# Reading an antibody interface with a helix-turn-helix protein

The target is a helix-turn-helix domain-containing protein from Bacteroidota.

Target sequence: MEQVRALTGFYEAIKDDNRIGPTHISLYMALFQLYNLNRCCNPINITRAVVMETAKISGLATYHKCIKDLHEFGYIQYMPSFNPAICSRVFLLKAFA

Starting Fv, numbered sequentially along each chain: VH: EVQLVESGGGLVKPGGSLKLSCTASGFTSKFYGESWVRQTPEKRLEWVAFIYSDESEKYYPDTVKGRFTISRDNAENTLYLQMSSLKSEDTAIYYCARIEFKDFEYWGLGTTLTVSS VL: DIQMTQSPSSLSASLGGRVTITCKASQDIEDELAWYQHKPGKGPRLLIHYADSLQPGIPSRFSGSGSGRDYSFSISNLEPEDVATYYCLQTYYGSSFGAGTKLELK

This is the structural model for those sequences.
């Protein structure tokens, strides 16, 4: 029940959002996979290399634009690293209804 | 027009306290965080405080930890740096900066702190 | 903490010339490196982020390169307005600036 609604929530949010393209969707799915591997808990720890590989994004400029877009549009909260002991983190948003 | 304006710098004796302010205007997009960065007389840039835009976490380098406190007033769109137990090595030009992703993309013009006996 | 070793500390070059500044990180920073220009009386200006990505509005005579621990910044066709101090910044873990490079024209 809950996982089915989560899938519906994201796709309901983007259906009328013309700013979201295929690369944004691929990036969001990569972050969702990392979320699942993190026992379905926010936030997730990320590195650029792992996220780009999982999302099949080869260009750094494309990665930066898409992750900034997802943050600006409210699909994630990106938290860059300013603590020397931890990497960048992402809160996955709008995944669940 | 996006703008950051620092104020509150001045001359202080060692051991003293001072509070800096930074007022932001013209920003309409979400941002990731804000920071205080100082330029020493030796022309080195040093990050001295960071706060996430949601105020959830604050970070300081060891050189100022326990002496400096960053805070925000969201109603006034103003960033603060409370400094105490000031030392001569804290003498610098203090800039506020806004982080739009991972970089300090917007900066003020700076306000000067001099710590001298 | 990640240490950034920037060299040289100062440069003097001719108008129309080319200069190169380097930064070496104490560990792999996965291209999370930016280059800033700082002129007196102004705040620093972001020129390049992620090692080689030029910011909008910055002239193409500015360029960056490198990977891992070793990064370079170059200015070609030097102009009088390029007189400034230049800094690298890593943002992989925390934030660390290089010591800066003061550029002067001969």
């Amino acid at each position: 029940m809950e996982q089915v609604r989560a899938l519906t929530g994201f796709y309901e949010a983007i259906k009328d959002d013309n700013r979201i393209g295929p690369t944004h969707i691929s990036l969001y799915m990569a972050l969702f996979q990392l979320y699942n591997l993190n026992r379905c808990c926010n936030p997730i720890n990320i590195t650029r290399a792992v996220v780009m590989e999982t999302a099949k994004i080869s260009g750094l400029a494309t990665y930066h634009k898409c992750i900034k877009d997802l943050h600006e549009f409210g699909y994630i909260q990106y938290m860059p690293s300013f603590n020397p002991a931890i990497c960048s983190r992402v809160f996955l948003l709008k995944a669940f209804a | 027009e996006v703008q950051l304006v620092e104020s509150g710098g001045g001359l202080v004796k060692p051991g003293g306290s001072l509070k800096l302010s930074c007022t932001a205007s013209g920003f309409t997009s979400k941002f990731y965080g804000e920071s205080w960065v100082r330029q020493t007389p030796e022309k080195r840039l040093e990050w001295v405080a960071f706060i996430y835009s949601d105020e959830s976490e604050k970070y300081y380098p060891d050189t100022v930890k326990g002496r400096f406190t960053i805070s925000r007033d969201n109603a006034e769109n103003t960033l603060y740096l409370q400094m105490s137990s000031l030392k001569s090595e804290d003498t610098a030009i203090y800039y506020c900066a806004r982080i739009e992703f991972k970089d300090f993309e917007y900066w003020g013009l700076g306000t000067t702190l001099t710590v001298s006996s | 903490d990640i240490q950034m070793t920037q060299s040289p500390s100062s440069l003097s070059a001719s108008l129309g010339g080319r200069v190169t500044i380097t930064c070496k990180a104490s560990q792999d920073i996965e291209d999370e490196l930016a280059w800033y220009q700082h002129k007196p009386g102004k705040g620093p200006r972001l020129l390049i982020h992620y090692a080689d990505s030029l910011q909008p509005g910055i002239p193409s005579r500015f360029s960056g390169s490198g990977s891992g621990r070793d990064y370079s910044f170059s200015i070609s066709n030097l102009e009088p307005e390029d007189v400034a101090t230049y800094y690298c910044l890593q943002t992989y873990y925390g934030s660390s600036f290089g010591a800066g490079t003061k550029l002067e024209l001969k």

All structures and binding outcomes here are computed predictions, untested by experiment.

## CDR-H2 and the target's Met79–Arg89 segment

The VH Tyr52Ile + Glu57Gln + Ile99Leu + Lys102Asp substitutions reduce predicted affinity for the target. In CDR-H2, VH Tyr52 lies against target Met79 and Pro80 and hydrogen-bonds to the Pro80 backbone, whereas isoleucine only grazes Met79. Neutral glutamine gives up the salt bridge to target Arg89, and aspartate loses the lysine's hydrogen bond to target Ser88. The binder shifts, and these polar losses plausibly contribute to the decline.

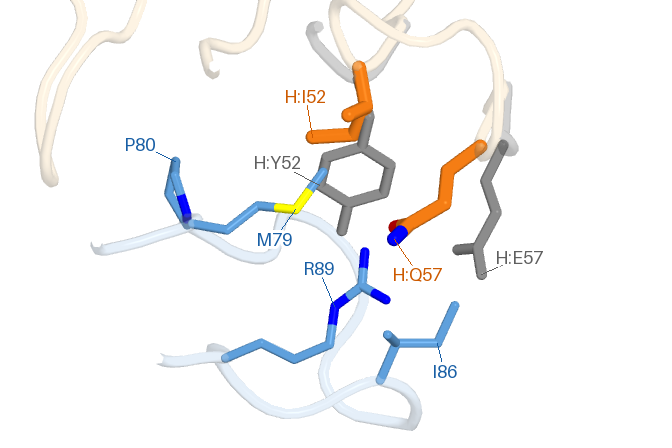
VH Tyr52Ile + Glu57Gln near target Met79, Pro80 and Arg89, with the old binder overlaid on the new pose, old side chains gray, new ones orange and target residues blue. Each close-up shows one of several predicted models, with close polar atoms joined by dashes; the text follows the consensus of the predictions, so the two can differ.

The modelled interaction between the target and the VH Tyr52Asn + VL Ser95Leu mutant is essentially unaffected. Asparagine keeps the hydrogen bond to the target's Pro80 backbone, suggesting that this bond needs no ring, and leucine meets target Phe82 as serine did. A shifted pose trades some packing for salt bridges to target Arg89 and Lys68. The starting design remains the running best.

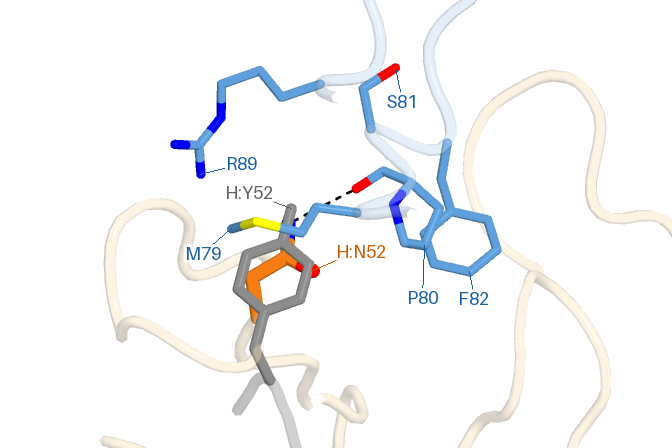
VH Tyr52Asn beside target Met79, Pro80 and Arg89.

## CDR-H3 and the target's His64 helix

What is modelled next is VH Ser29Asn + Phe50His + Phe101Leu with VL Gly94Ala, and it appears to impair binding severely. In the running best, VH Phe101 rests against target His64, Ile67, Lys68 and Tyr78, while VH Phe50 touches target Phe82. The mutant cannot be placed reliably, so no single substitution can be blamed.

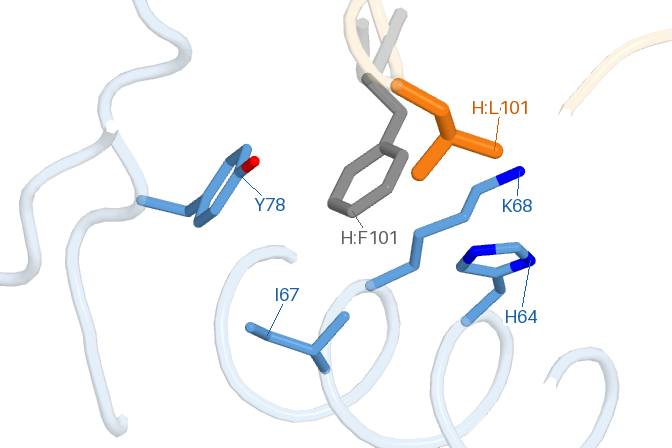
VH Phe101Leu overlaid on the earlier pose, with target His64, Ile67, Lys68 and Tyr78.

VH Phe101Trp + VL Gly94Asp pushes predicted binding sharply downward. Again no dependable complex emerges. Tryptophan may be too bulky for the site beside target Ile67, or aspartate may be unwelcome where VL Gly94 skims the target's Ser81–Pro84 loop.

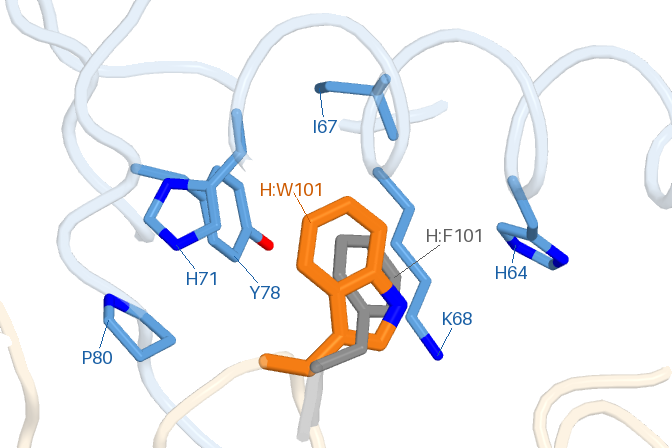
VH Phe101Trp with target His64, Ile67, Lys68, His71 and Tyr78.

If the binder undergoes VH Ser29Asn + Phe101Tyr with VL Thr91Gln + Ser95Gly, its complex is expected to form less readily. Tyrosine preserves the phenylalanine's contacts and adds a hydrogen bond to target His64. However, VL Gly95 has no side chain to reach target Phe82, and packing at target Pro80 and Cys87 thins. An added hydrogen bond need not improve the whole interface.

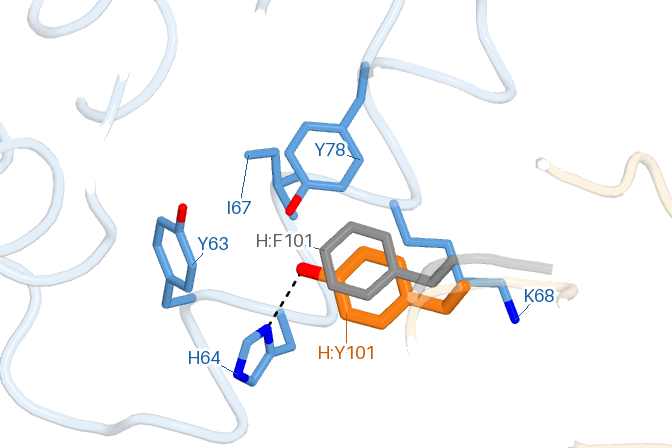
VH Phe101Tyr with target His64, Ile67, Lys68 and Tyr78.

It is the VH Phe31Arg + Phe101Leu mutant that is assessed next, and its predicted binding is stronger than that of the running best. In CDR-H1, VH Phe31 makes no lasting contact. Arginine, long and rich in hydrogen-bond donors, bonds to the backbone of target His71 and Ile76 and to Gln77, while its own backbone engages His71 and Gln77. VH Leu101 covers the same patch as phenylalanine, and in the shifted pose VH Glu100 pairs with target Lys68. The new network is a plausible source of the gain, although neither substitution is tested alone. Both carry forward in the new running best.

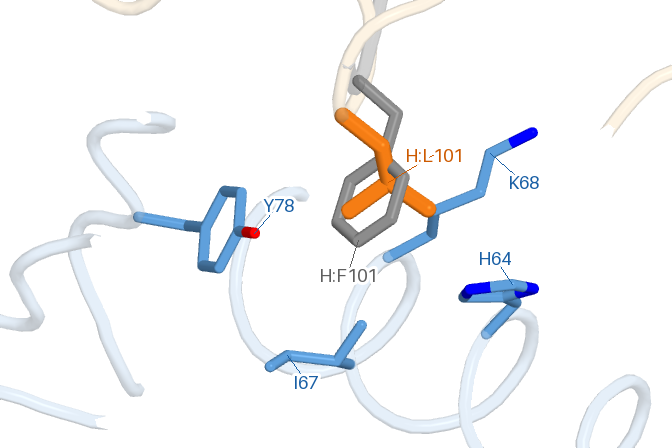
VH Phe101Leu with target His64, Ile67, Lys68 and Tyr78.

## CDR-H1 and its neighbors around target His71 and Gln77

The VH Arg31Leu + Asp54Phe and VL Glu30Trp + Tyr50Gln substitutions greatly reduce predicted affinity. The model settles on no convincing arrangement. Leucine cannot supply the arginine's side-chain hydrogen bonds, and glutamine removes the CDR-L2 ring that lies against target Arg48, Leu60 and His64. Either loss could matter.

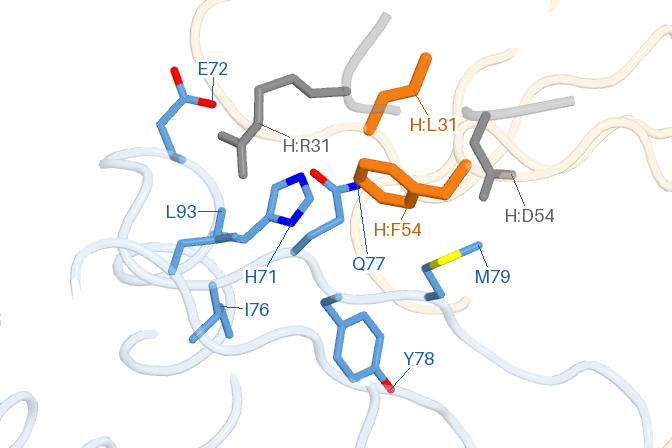
VH Arg31Leu + Asp54Phe overlaid on the earlier pose, with target His71, Ile76, Gln77 and Met79.

The computed interaction with the VH Arg31Asn + Leu101His and VL Tyr50Phe + Tyr93Trp mutant suffers badly. Its placement is uncertain, leaving only inference: asparagine is probably too short to span the arginine's partners, and histidine brings polarity against target Ile67.

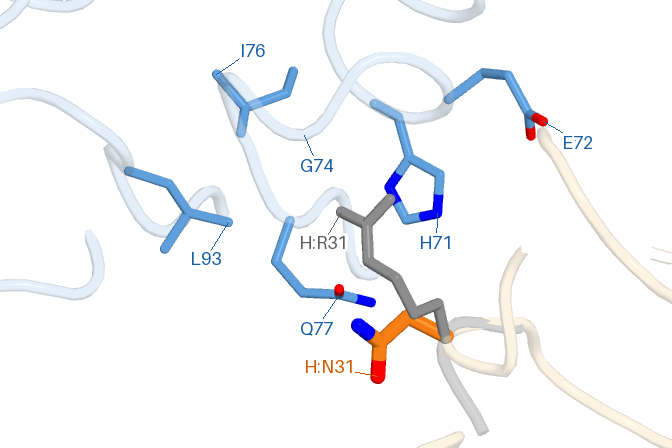
VH Arg31Asn overlaid on the earlier pose, with target His71, Ile76 and Gln77.

Modelled here is VH Tyr52Gly + VL Glu32Lys, which appears to impair binding greatly. No reliable pose results. Glycine removes the side chain contacting target Met79 and Pro80 and may loosen CDR-H2. VL Glu32 has no persistent contact in the running best, but reversing its charge could disfavor approach to basic residues such as target Arg48.

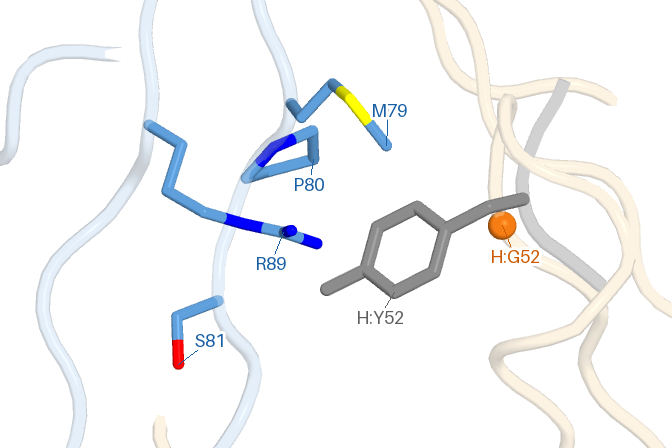
VH Tyr52Gly overlaid on the earlier pose, with target Met79, Pro80 and Arg89.

VH Tyr32His + Phe50Leu with VL Tyr92Phe + Gly94Tyr drives predicted binding far downward. VH His32 touches target His71, Tyr78 and Pro80 but lacks the tyrosine's hydrogen bond to Glu72. The other new residues keep their contacts with target Phe82 or Pro84. The likelier costs lie elsewhere: VH Arg31 loses its bonds to the target backbone, and VH Glu100 approaches the like-charged target Glu72.

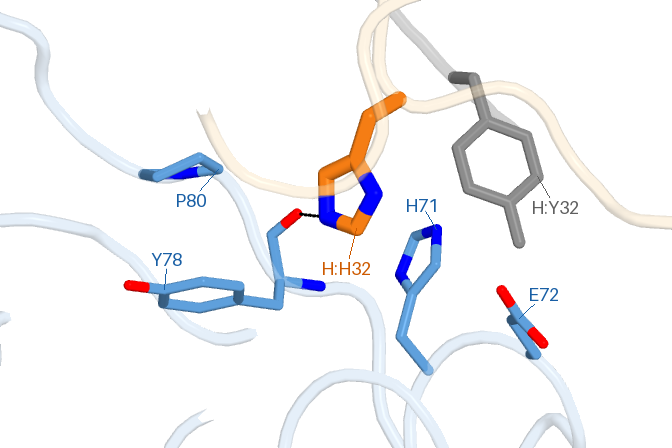
VH Tyr32His with target His71, Glu72, Tyr78 and Pro80.

## CDR-L2, CDR-H3 and the target's Phe82 loop

With VH Ser56Gly + VL Tyr50Trp, the complex is expected to form less readily. Glycine gives up only a glancing contact with target Met79. Tryptophan hydrogen-bonds to target His64 and exchanges Leu60 for Tyr63, but the binder shifts and VH Lys102 loses its hold on target Pro80, Ser81 and Phe82. A local gain seems to be paid for across the interface.

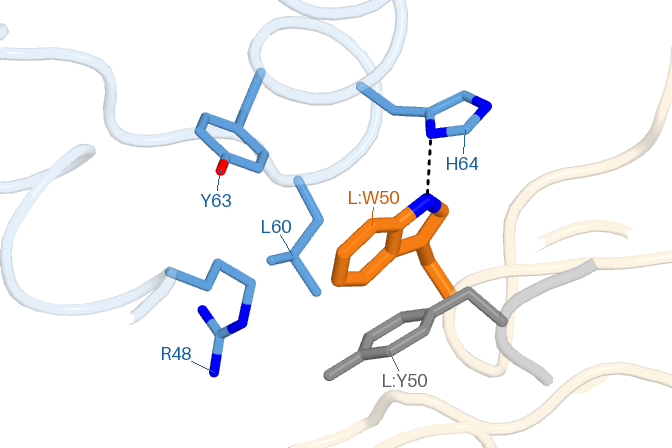
VL Tyr50Trp with target Arg48, Leu60, Tyr63 and His64.

For the VH Phe50Ile + Ile99Tyr mutant, predicted binding is weaker than that of the running best. VH Ile50 still meets target Phe82, and VH Tyr99 reaches Pro80 and Phe82 where isoleucine made little contact. Yet VH Tyr32 loses target His71 and Glu72, and VH Glu100 crowds Glu72. The extra bulk may disturb neighboring loops.

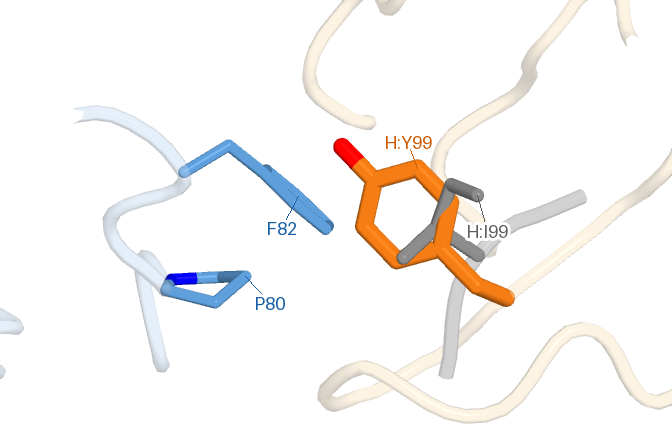
VH Ile99Tyr with target Pro80 and Phe82.

The VH Ser53Met + Leu101Glu and VL Tyr50Phe + Gly94Lys substitutions sharply reduce predicted affinity. No trustworthy complex is found. Methionine cannot replace the serine's hydrogen bond to target Gln77, and glutamate puts a charge against target Ile67 and Tyr78, a probable cost even with Lys68 nearby.

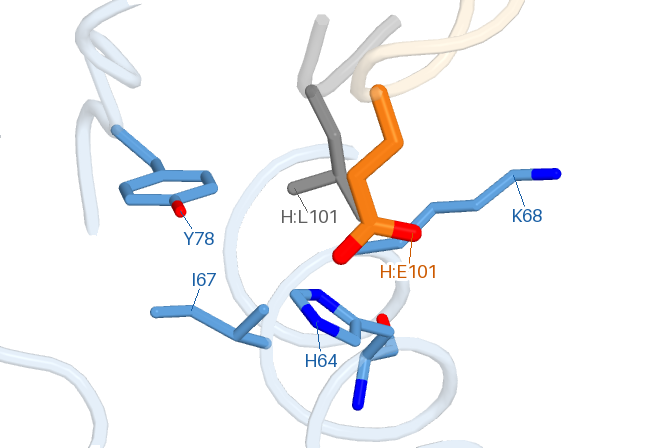
VH Leu101Glu overlaid on the earlier pose, with target His64, Ile67, Lys68 and Tyr78.

The predicted interaction with the VH Glu34Met + Tyr52Ser and VL Gly94Leu + Ser95Met mutant benefits. In CDR-L3, VL Met95 lies against target Phe82, which serine only brushed, and VL Leu94 preserves the backbone hydrogen bond to that residue. Flexible, nonpolar methionine suits an aromatic partner. VH Ser52 gives up the tyrosine's Pro80 bond, VH Glu100 loses its salt bridge, and neither residue at VH position 34 contacts the target steadily, so the contacts explain the gain only partly. All these substitutions enter the running best.

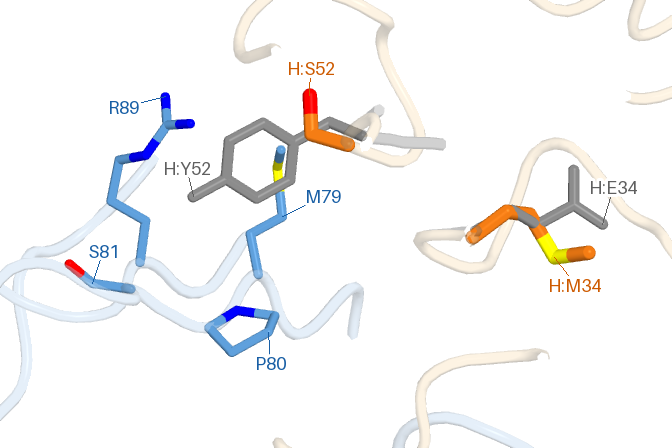
VH Tyr52Ser + Glu34Met with target Met79, Pro80, Ser81 and Arg89.

## The heavy-chain loops along the target's strands

Modelled next is VH Arg31His + Ser53Leu + Glu57Trp with VL Met95Tyr, and it appears to impair binding. VH Leu53 and Trp57 add packing around target Met79, and VL Tyr95 still meets target Phe82. But VH His31 retains only the bond from its backbone to target His71, and the salt bridge to target Arg89 disappears. Added bulk seems a poor exchange for these polar contacts.

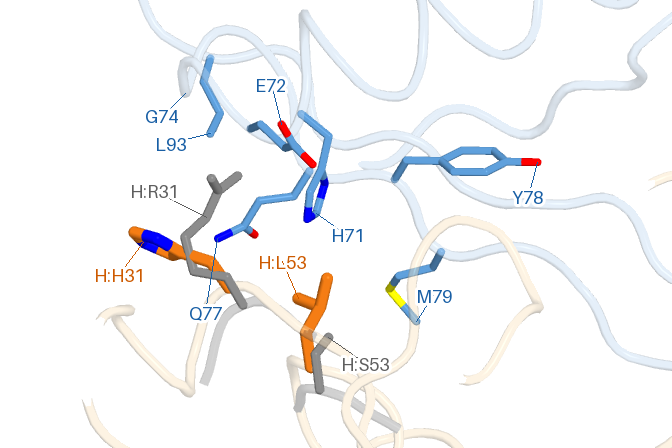
VH Arg31His + Ser53Leu with target His71, Gln77 and Met79.

VH Arg31Phe + Ile99Val + Leu101Phe with VL Leu94Gly pushes predicted binding steeply downward. Apart from the valine, which hardly reaches the target, these restore starting residues. VH Phe101 and VL Gly94 keep their predecessors' contacts, while VH Phe31 lies against target Gln77 without the arginine's side-chain bonds. This supports a role for VH Arg31 without isolating it.

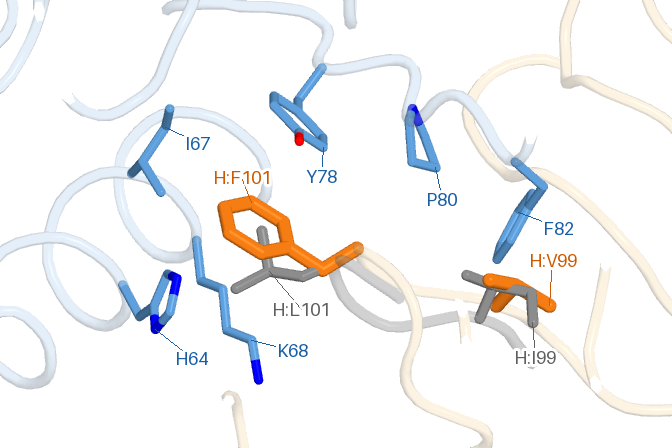
VH Leu101Phe + Ile99Val with target His64, Ile67, Tyr78 and Phe82.

If the binder undergoes VH Ser52Trp + Ser53Tyr + Lys102Arg with VL Ser53Arg, its complex is expected to form far less readily. VH Arg102 keeps the lysine's bond to the target's Ser81 backbone, and VL Arg53 drifts near target Lys65 and Lys68. The new CDR-H2 rings reach target Arg89, but the pose moves and VH Arg31 loses its bonds to target His71 and Ile76. The rings may lever CDR-H1 out of position.

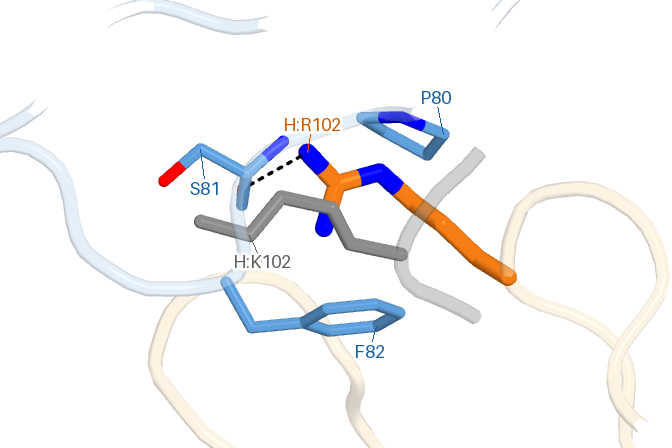
VH Lys102Arg with target Pro80, Ser81 and Phe82.

For VH Arg31Glu + Lys102Arg with VL Tyr50Ile + Leu94Ile, predicted binding is weaker than that of the running best. VH Arg102 and VL Ile94 preserve the existing contacts, but VL Ile50 loses target Arg48. VH Glu31 keeps only its backbone bond to target His71, as expected of a carboxylate that cannot donate hydrogen bonds to backbone carbonyls.

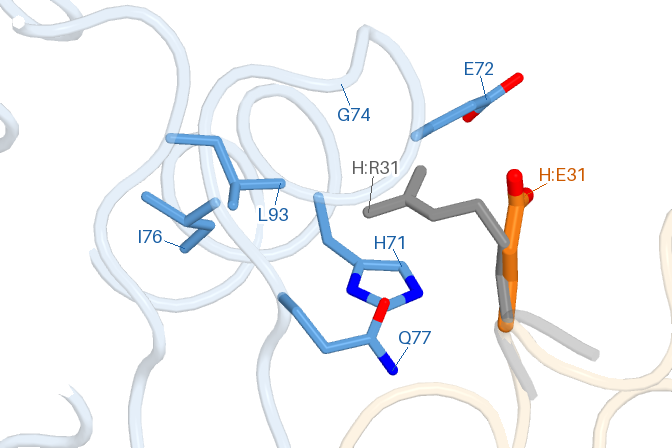
VH Arg31Glu with target His71, Glu72, Ile76 and Gln77.

## The whole interface

The best design carries VH Phe31Arg + Glu34Met + Tyr52Ser + Phe101Leu and VL Gly94Leu + Ser95Met. Its interface is confidently modelled, and its predicted binding is far better than that of the starting design.

Final sequence: VH: EVQLVESGGGLVKPGGSLKLSCTASGFTSKRYGMSWVRQTPEKRLEWVAFISSDESEKYYPDTVKGRFTISRDNAENTLYLQMSSLKSEDTAIYYCARIELKDFEYWGLGTTLTVSS VL: DIQMTQSPSSLSASLGGRVTITCKASQDIEDELAWYQHKPGKGPRLLIHYADSLQPGIPSRFSGSGSGRDYSFSISNLEPEDVATYYCLQTYYLMSFGAGTKLELK

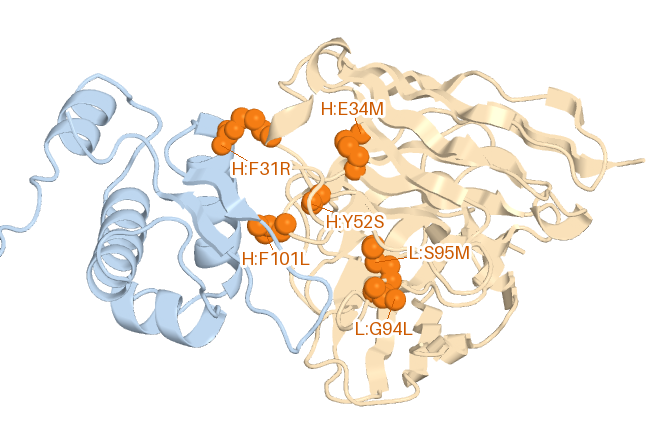
The whole final complex, with the target pale blue, the binder pale orange and side chains that differ from the start shown as orange spheres.

The predictions favor a long hydrogen-bond donor, arginine, at VH position 31, facing target His71, Ile76 and Gln77. Every mutant replacing it fares worse, though each carries other substitutions. At VH position 101 they favor a moderately sized nonpolar residue, such as leucine, against target His64, Ile67, Lys68 and Tyr78.

Target Phe82 is the other hub. The favored arrangement surrounds it with VH Phe50, VH Lys102 and VL Met95, secured by a backbone hydrogen bond from VL Leu94, while VL Tyr92 and Tyr93 cover target Pro84. VL Tyr50 supplies both a ring and a hydrogen bond near target Arg48 and His64. Acidic residues answer the target's basic ones: VH Glu57 pairs with Arg89, VH Glu105 with Lys68, and VL Glu32 with Arg48. VH position 52 accepts a small polar side chain.

The predictions discourage charge or tryptophan at VH position 101, charge at VL position 94, added bulk in CDR-H2, and acidic groups close to target Glu72. Above all, they disfavor extra packing that comes at the expense of the CDR-H1 hydrogen bonds.